Target: PilZ domain-containing protein, from Bacteria: MDLQEIKRKYFRINIKGNDAFSIKVNNVPHELIEIGDTGIGIKLTSEDIFYTVEDKLPIELKAENQVYNFQGKVVHITPTGPEDFLCGIEFINVDKDTQTKWMNFVQSSREKVFKEE
Starting binder, a 94-residue minibinder: SKRMTRRQMLKILERLGELVEHYRNYGTIDEEDIREVVRQLEEHNAPPEVIEAAKAIDRSGMTSLRKVYRIFLAVEKAYLAMSPEEEAADEAAQ

Modelled complex:
């Protein structure tokens, strides 16, 4: 397992219920559950089952006072409850400046979660 | 004595990740597991600055989760600082 895989597996950030975050996937609002260096996880319900693995979708992510626009690829859809799913989306074709800003933001968020605990 | 290899550093980083996952699942981290990571850094001859940082963190009053995260950062920094020549030599020695 390489360093990025370790960080993705063990150091993802749960932001469920944090009102400072909002997301639209394909212009549809969704609940953002977790963030990481290369992607995000959103909550889907049975009404959201139109997404399929390998779907490529535009993402508008508002995090505190910043707006990020990504192209995302659905990489997994995993049941988390009777009517709920976690949908993992990997960012693709990210320009260098956006990648740097996003990774800095994610790192700052990790510092808050792991340092303050 | 041989210095800590890049592969050994990755194993330490992965172990620290497992402690975070334990915390996520059970709400605790066993402090003995943190001490064991520090012993492994010493046993495998990690860079002196990493060993000293890990010892200071382990002995501090910060929470166990913060200890794990801070030790992770110290080892990560050393891992990323390894030169191509050092990496190639370490891989050949594996």
């Amino acid at each position: 397992m390489d360093l990025q895989e370790i960080k993705r597996k063990y150091f993802r950030i749960n932001i469920k219920g944090n009102d400072a975050f909002s997301i639209k996937v394909n212009n549809v609002p969704h609940e953002l559950i977790e963030i990481g260096d290369t992607g995000i996880g959103i909550k889907l319900t049975s009404e959201d089952i139109f997404y399929t693995v390998e779907d490529k979708l535009p993402i508008e992510l508002k995090a505190e006072n910043q707006v990020y626009n990504f192209q995302g690829k659905v990489v997994h859809i995993t049941p988390t409850g009777p009517e709920d799913f976690l949908c993992g989306i990997e960012f693709i074709n990210v320009d260098k400046d956006t990648q740097t800003k996003w990774m800095n933001f994610v790192q700052s968020s990790r510092e808050k979660v792991f340092k303050e605990e | 004595s041989k210095r800590m290899t890049r592969r050994q550093m990755l194993k330490i980083l992965e172990r620290l990740g497992e402690l975070v996952e334990h915390y996520r699942n059970y709400g605790t981290i066993d402090e003995e597991d943190i001490r064991e990571v520090v012993r492994q850094l010493e046993e495998h001859n990690a860079p002196p600055e990493v060993i000293e940082a890990a010892k200071a963190i382990d002995r501090s009053g910060m929470t166990s989760l913060r200890k794990v995260y801070r030790i992770f950062l110290a080892v990560e920094k050393a891992y990323l600082a390894m030169s191509p020549e050092e990496e190639a030599a370490d891989e050949a020695a594996q």

Nobody has measured binding for any of these designs; the structures and the effects described here are all computed by a predictive model.

**Trial 1: G17D with Y79F**

Judged against the running best, here the starting design, G17D together with Y79F is predicted to confer diminished binding to the target. The binder's Gly17, on helix 1, lies lightly against the target's Tyr10 and Phe11. The binder's Tyr79, on helix 4, packs against the target's Leu3. With both substitutions in place, the model no longer settles on a binding arrangement, so neither new side chain can be given contacts. A likely factor is that aspartate puts charge and bulk where glycine had no side chain at all, though Y79F could share the blame. The starting design stays the running best.

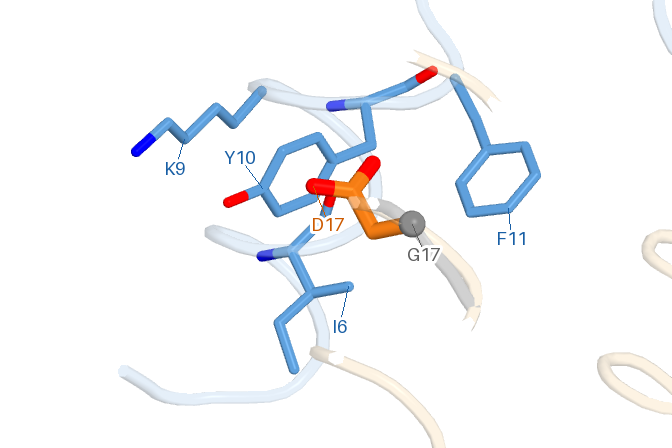
Close-up of G17D laid onto the earlier design's pose, with the old side chain in gray, the new one in orange and the target's Ile6, Lys9, Tyr10 and Phe11 in blue. Dashes in these pictures mark polar contacts in a single prediction; some don't hold up in repeat predictions, and the text doesn't count them.

**Trial 2: V20Q with E76M**

With V20Q and E76M, the binder is expected to bind less tightly. Val20, on the binder's helix 1, packs on the target's Phe11 and Phe114. Glu76, on helix 4, rests on the target's Leu3 and forms a salt bridge with its Lys7. The variant gives no dependable docked structure, so the replacements' contacts are unknown. The old contacts suggest a reason: glutamine is a polar substitute beside two aromatic rings, while methionine cannot pair with a lysine's charge. The two effects cannot be separated here. The running best is unchanged.

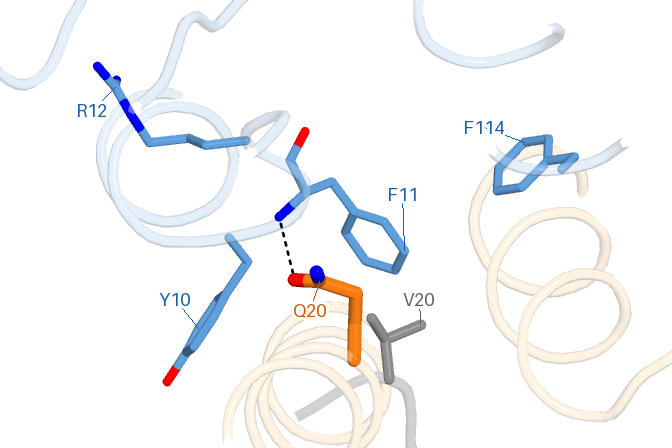
Close-up of V20Q beside the target's Tyr10, Phe11, Arg12 and Phe114.

**Trial 3: L13A with Y23K**

Scored the variant carrying L13A and Y23K; predicted verdict: beneficial. Both positions are on the binder's helix 1. Leu13 touches the target's Leu3 and Ile6 only lightly, and Ala13 makes similarly light contact with Ile6 and Phe11. Tyr23 hydrogen-bonds to the target's Glu117, whereas Lys23 holds no lasting contact. Nearby, the binder's Phe72 now packs on Leu3 instead of Ile6. Perhaps the smaller alanine lets the helices sit more comfortably, but the contacts alone do not explain the gain, and neither substitution can claim it. This variant becomes the running best.

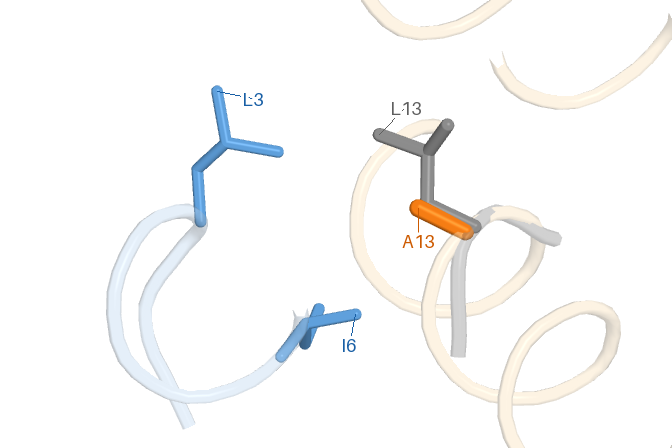
Close-up of L13A beside the target's Leu3 and Ile6.

**Trial 4: R24K with F72Y**

Against the running best, R24K plus F72Y likely loses on binding. Arg24, on the binder's helix 1, hydrogen-bonds through its side chain to the backbone of the target's Tyr10 and Arg12, despite sitting near Arg12's like charge. Lys24 keeps no steady contact. On helix 4, Phe72 packs on the target's Leu3, Lys7 and Phe11; Tyr72 keeps Leu3 and Phe11 but gives up Lys7. Lysine preserves the positive charge, so charge alone is evidently not enough at position 24; arginine's greater capacity for hydrogen bonding may matter. The running best from trial 3 stands.

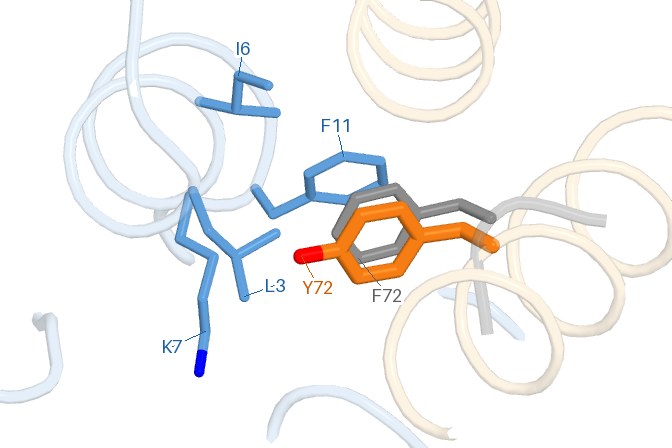
Close-up of F72Y beside the target's Leu3, Ile6, Lys7 and Phe11.

**Trial 5: R24M with L65E**

If this binder is edited by R24M and L65E, it is predicted to bind the target far less strongly. Arg24 again starts with its hydrogen bonds to the backbone of the target's Tyr10 and Arg12. Leu65, on the binder's helix 4, packs on the target's Phe114. Once both are replaced, the model cannot place the binder reliably. Methionine lacks arginine's hydrogen-bonding group, and glutamate brings a charge to a greasy contact with an aromatic ring; either could plausibly hurt, and the pair does not show which hurts more. The running best is retained.

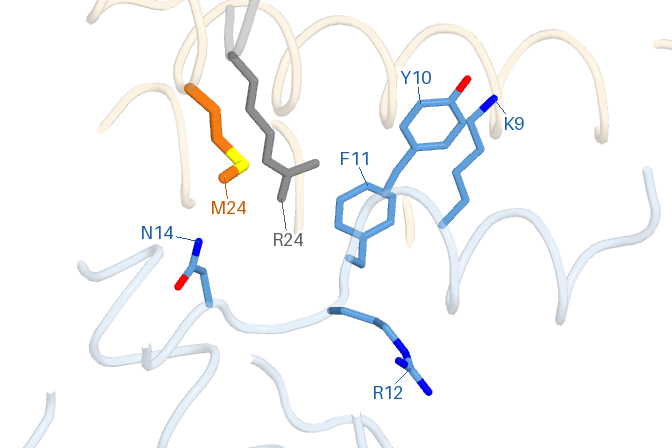
Close-up of R24M beside the target's Lys9, Tyr10, Phe11, Arg12 and Asn14.

**Trial 6: E14L with A53S**

Regarding the target, the variant with E14L and A53S is predicted to be about as good a binder as the running best. Glu14, on the binder's helix 1, packs on the target's Ile6. Leu14 keeps that contact and adds Tyr10, while the binder's neighboring Glu18 lets go of Tyr10. Glu76 also packs on the target's Lys7. Ala53, on helix 3, has no steady target contact, and neither does Ser53. The likeliest reading is an exchange: leucine takes over a contact that Glu18 had supplied. With no clear gain, the running best is kept.

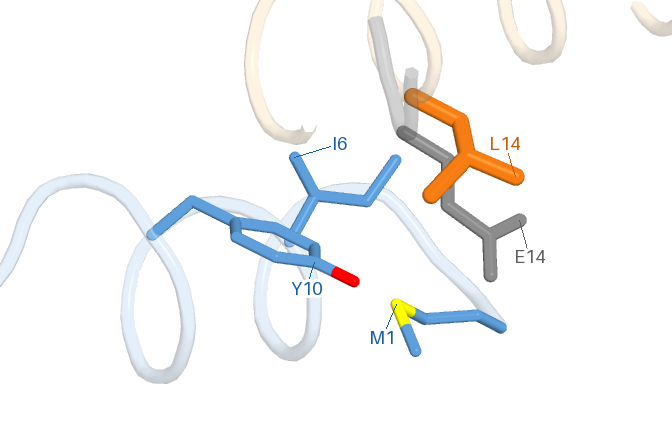
Close-up of E14L beside the target's Met1, Ile6 and Tyr10.

**Trial 7: A13R with R66S**

Judged against the running best, A13R combined with R66S is predicted to confer greatly diminished binding to the target. Ala13, the small residue brought in by trial 3, lies lightly against the target's Ile6 and Phe11. Arg66, on the binder's helix 4, packs on the target's Lys115 and hydrogen-bonds to its backbone. The modelled complex becomes too uncertain to read. One plausible cause is size: a long, charged arginine has to fit where alanine sat, while serine is too short to replace Arg66's reach. The running best does not change.

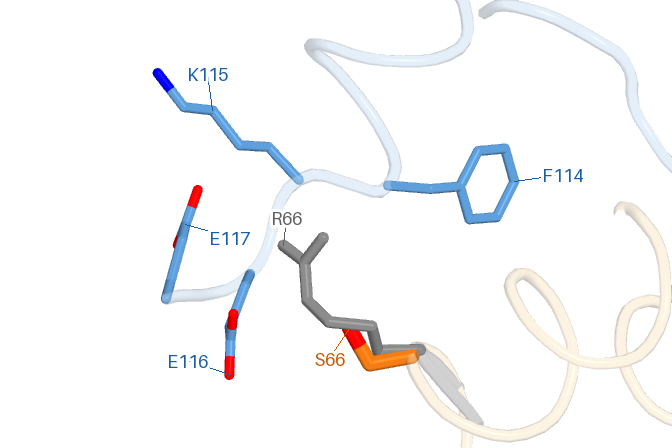
Close-up of R66S laid onto the earlier design's pose, beside the target's Phe114, Lys115, Glu116 and Glu117.

**Trial 8: L16M with E18L**

With L16M and E18L, the binder is expected to bind about as tightly as before. Both residues are on helix 1. Leu16 makes only slight contact with the target's Phe11, and Met16 does the same. Glu18 packs on the target's Tyr10, as does Leu18. Methionine and leucine are both greasy and similar in size, which fits the quiet result at position 16. At position 18, the contact with the tyrosine seems not to depend on glutamate's charge. The running best carries on.

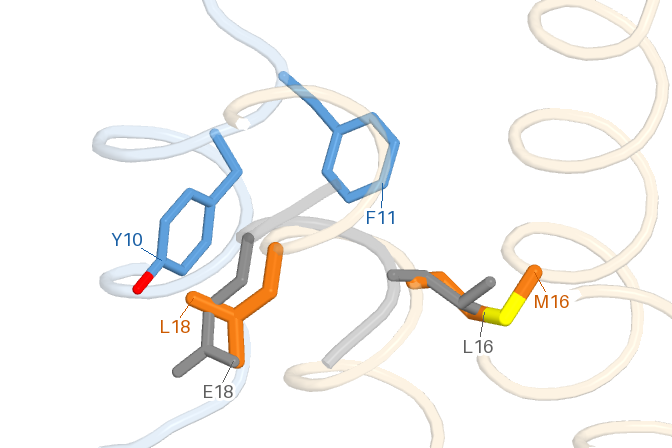
Close-up of L16M and E18L beside the target's Tyr10 and Phe11.

**Trial 9: V20A with R66G**

Scored the V20A and R66G variant; predicted verdict: detrimental. Ala20 still packs on the target's Phe11, as Val20 does, but it is a smaller side chain. Gly66 loses Arg66's packing on Lys115 and its side-chain hydrogen bond to that residue's backbone, gaining a backbone-to-backbone hydrogen bond with the target's Phe114. Elsewhere, the binder's Val68 picks up Phe11 and Leu80 drops Leu3. The loss probably reflects reduced side-chain contact, since both replacements are smaller, but its division between the two sites is unknown. The running best holds.

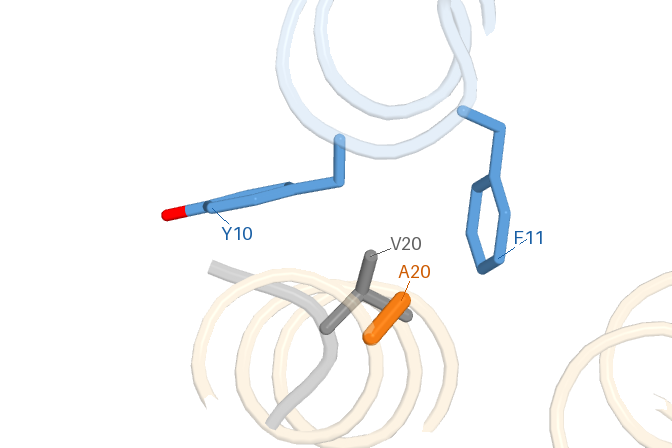
Close-up of V20A beside the target's Tyr10 and Phe11.

**Trial 10: R24M with F72Q**

Against the running best, R24M plus F72Q likely loses on binding by a wide margin. The binder's Arg24 gives up its hydrogen bonds to the backbone of the target's Tyr10 and Arg12, and Phe72 its packing on Leu3, Lys7 and Phe11. What replaces them cannot be said, because the model finds no trustworthy arrangement. Glutamine is polar and has no aromatic ring, so it is a poor stand-in for phenylalanine among these neighbors. R24M is also present, so the large loss cannot be pinned on F72Q. The running best remains in place.

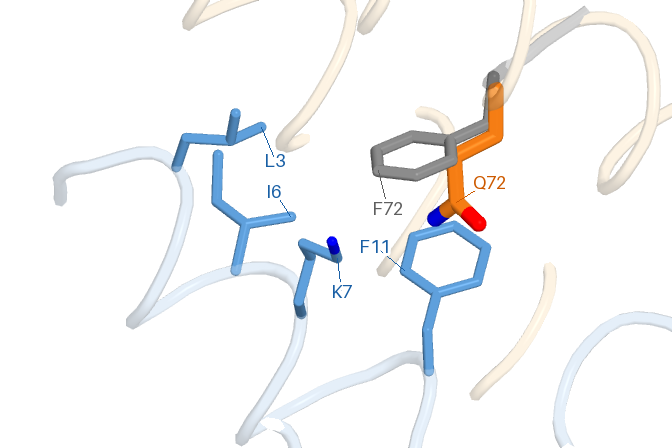
Close-up of F72Q laid onto the earlier design's pose, beside the target's Leu3, Ile6, Lys7 and Phe11.

**Trial 11: G17W with F72W**

If this binder is edited by G17W and F72W, it is predicted to bind the target far less strongly. Gly17 sits lightly against the target's Tyr10 and Phe11, while Phe72 packs on Leu3, Lys7 and Phe11. Two tryptophans leave the predicted complex unresolved. Both are aromatic, so lack of greasy character is an unlikely culprit; excess size is a better guess, especially where glycine had no side chain. Even so, the trial does not reveal how much each site contributes. The running best is still the trial 3 design.

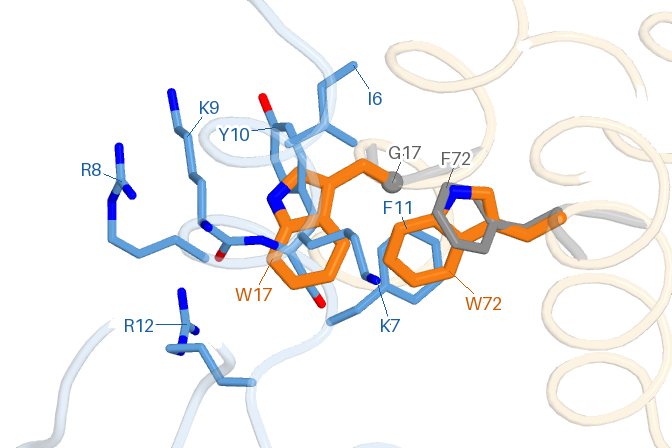
Close-up of G17W and F72W laid onto the earlier design's pose, beside target residues including Ile6, Lys7, Tyr10, Phe11 and Arg12.

**Trial 12: E76R with L80K**

Regarding the target, the variant with E76R and L80K is predicted to be a much worse binder than the running best. Both positions are on the binder's helix 4. Glu76 forms a salt bridge with the target's Lys7, and Leu80 packs on its Leu3. After the substitutions, no reliable placement emerges. Charge offers the simplest explanation: arginine would set positive against positive at Lys7. Lysine at position 80 also replaces a greasy side chain with a charged one, so it may contribute. The running best is not replaced.

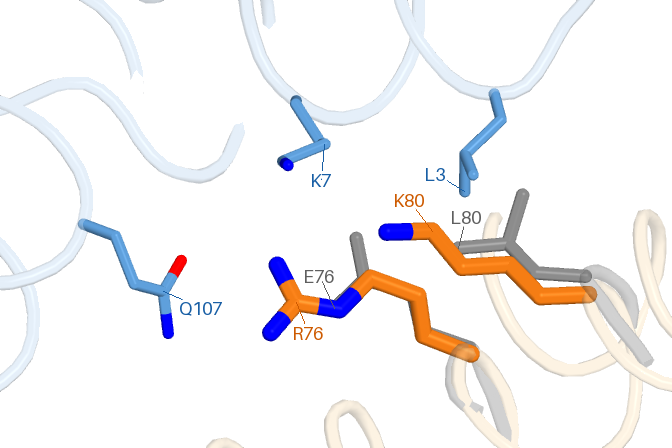
Close-up of E76R and L80K laid onto the earlier design's pose, beside the target's Leu3, Lys7 and Gln107.

**Trial 13: G17V with L65W**

Judged against the running best, G17V with L65W is predicted to confer severely diminished binding to the target. Gly17 starts with its light touch on the target's Tyr10 and Phe11, and Leu65 with its packing on Phe114. The model offers no settled pose for the variant. Valine and tryptophan are both greasy, so polarity is not the obvious problem; added bulk at one or both sites is the more natural inference. Which site matters more stays open. The running best is unaltered.

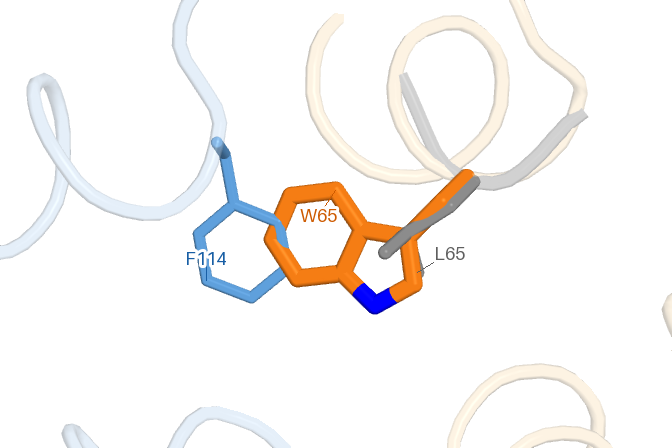
Close-up of L65W laid onto the earlier design's pose, beside the target's Phe114.

**Trial 14: R66E with Y79K**

With R66E and Y79K, the binder is expected to bind more tightly. On helix 4, Glu66 still packs on the target's Lys115, though Arg66's hydrogen bond to that residue's backbone is gone. Lys79 keeps Tyr79's contact with Leu3. The binder's Tyr69 gains a hydrogen bond to the target's Glu111, and Arg70 comes near Lys115, a pairing of like charges. Replacing a positive side chain with a negative one beside Lys115 is a reasonable explanation for the gain, but Y79K may also help. This variant becomes the new running best.

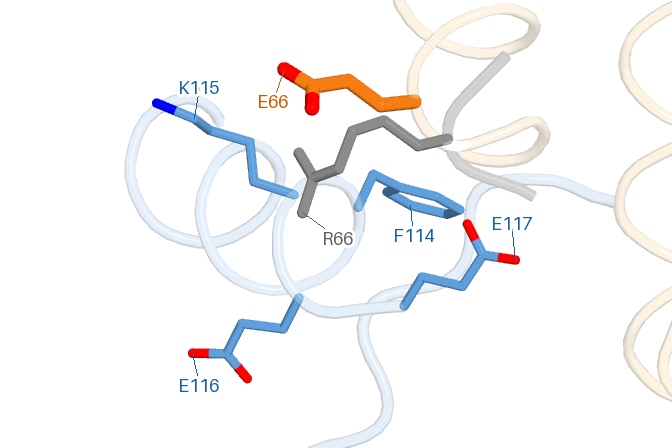
Close-up of R66E beside the target's Phe114, Lys115, Glu116 and Glu117.

**Trial 15: Y69H with F72L**

Scored the Y69H and F72L variant; predicted verdict: strongly detrimental. Tyr69, on helix 4, packs on the target's Phe11, Arg110, Glu111 and Phe114 and hydrogen-bonds to Gln107 and Glu111. His69 keeps only Phe11 and Arg110, with a hydrogen bond to the latter. Leu72 retains Phe11 but not Lys7. The whole binder shifts: Glu21 loses a salt bridge with the target's Arg12, while Leu73 gains Met103. Losing aromatic bulk at position 72 and a broad set of contacts at position 69 probably both count. The trial 14 design stays the running best.

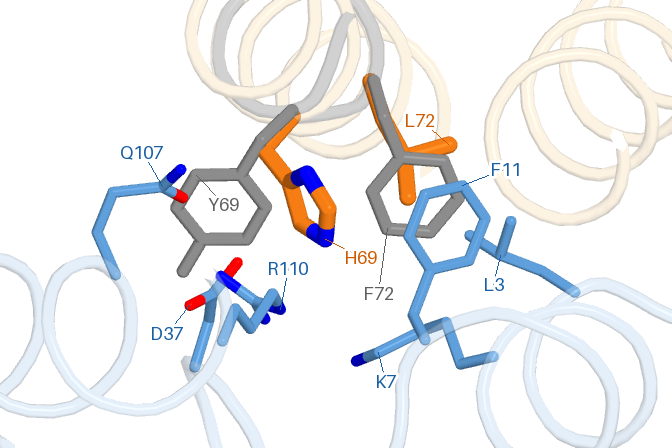
Close-up of Y69H and F72L, with the old binder laid onto the new pose, beside the target's Leu3, Lys7, Phe11, Asp37, Gln107 and Arg110.

**Trial 16: L10Y with G17K**

Against the running best, L10Y plus G17K likely loses on binding, and heavily. Leu10, near the start of the binder's helix 1, packs on the target's Asp2 and Leu3. Gly17 lies farther along the same helix, close to Tyr10 and Phe11. The variant yields no pose worth interpreting. Both new side chains are larger than the ones they replace, so crowding is a fair suspicion, but the result does not separate tyrosine's effect from lysine's. The running best is left as it was.

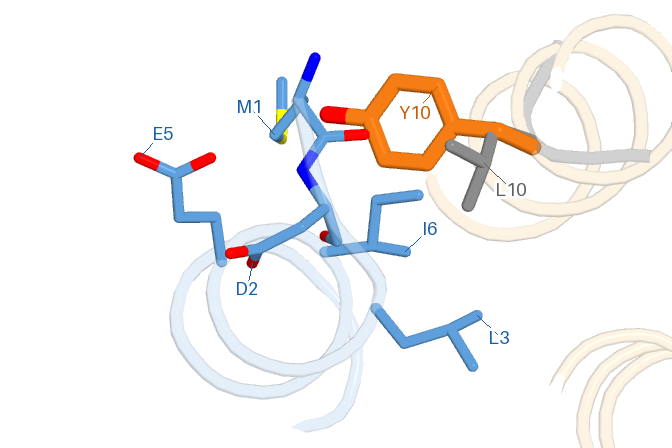
Close-up of L10Y laid onto the earlier design's pose, beside the target's Met1, Asp2, Leu3, Glu5 and Ile6.

**Trial 17: E52R with E66Y**

If this binder is edited by E52R and E66Y, it is predicted to bind the target more strongly. Position 52, on helix 3, has no steady target contact before or after. At position 66, tyrosine keeps the packing on the target's Lys115 and adds both packing and a hydrogen bond to Glu111. There are costs: Tyr69 loses its hydrogen bonds to Gln107 and Glu111, and Lys23 loses its contact with Glu117. Tyrosine's ring and hydroxyl plausibly let it serve both neighbors, though E52R's share is unknown. This variant becomes the running best.

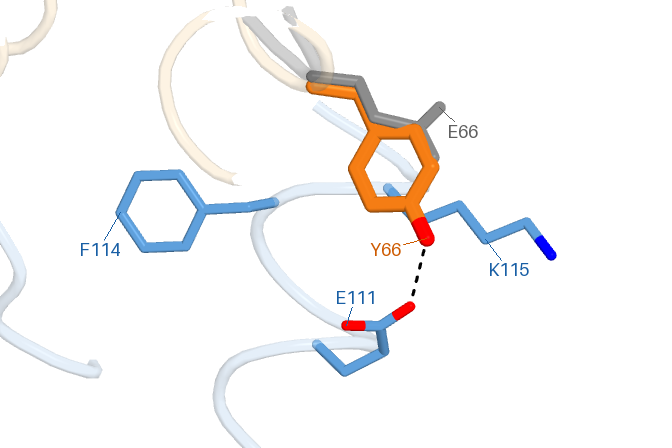
Close-up of E66Y beside the target's Glu111, Phe114 and Lys115.

**The final design and what this target wants**

The trial 17 variant is the overall best, and it is predicted to bind far better than the starting design. It carries L13A, Y23K, E52R, Y79K and, at position 66, tyrosine in place of the original arginine.

Final binder: SKRMTRRQMLKIAERLGELVEHKRNYGTIDEEDIREVVRQLEEHNAPPEVIRAAKAIDRSGMTSLYKVYRIFLAVEKAKLAMSPEEEAADEAAQ

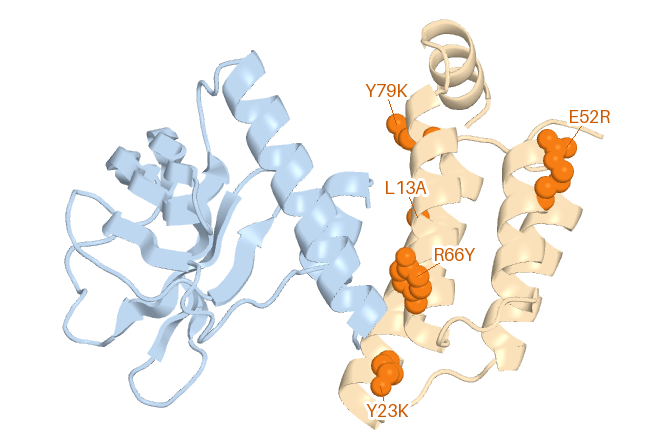
The whole final complex, with the target in pale blue, the binder in pale orange and the side chains that differ from the start shown as orange spheres.

The predictions favor a binder that lays helices 1 and 4 against the target's two helical stretches. At the center, they favor keeping Phe72 against the target's Leu3, Lys7 and Phe11: tyrosine, glutamine, tryptophan and leucine all appeared in losing variants, though always with a partner. Tyr69 likewise seems best left alone. Val20 and Leu65 suit greasy side chains of moderate size facing Phe11 and Phe114.

Polar contacts matter around that core. Arg24 reaches the target's backbone, and neither lysine nor methionine stood in for it successfully. Glu76 pairs with Lys7, so a negative charge looks right there. Position 66 is more adjustable: glutamate and then tyrosine came with gains, while serine and glycine came with losses.

Gly17 is best kept small, since aspartate, tryptophan, valine and lysine all accompanied losses. Position 13 also seems to prefer alanine to arginine. Positions 14, 16 and 18 look tolerant of the greasy replacements tried. Above all, the predictions advise against bulk where helix 1 runs close to the target, and against positive charge facing Lys7. Because every trial paired two substitutions, these remain leanings, and single substitutions would be the way to test them.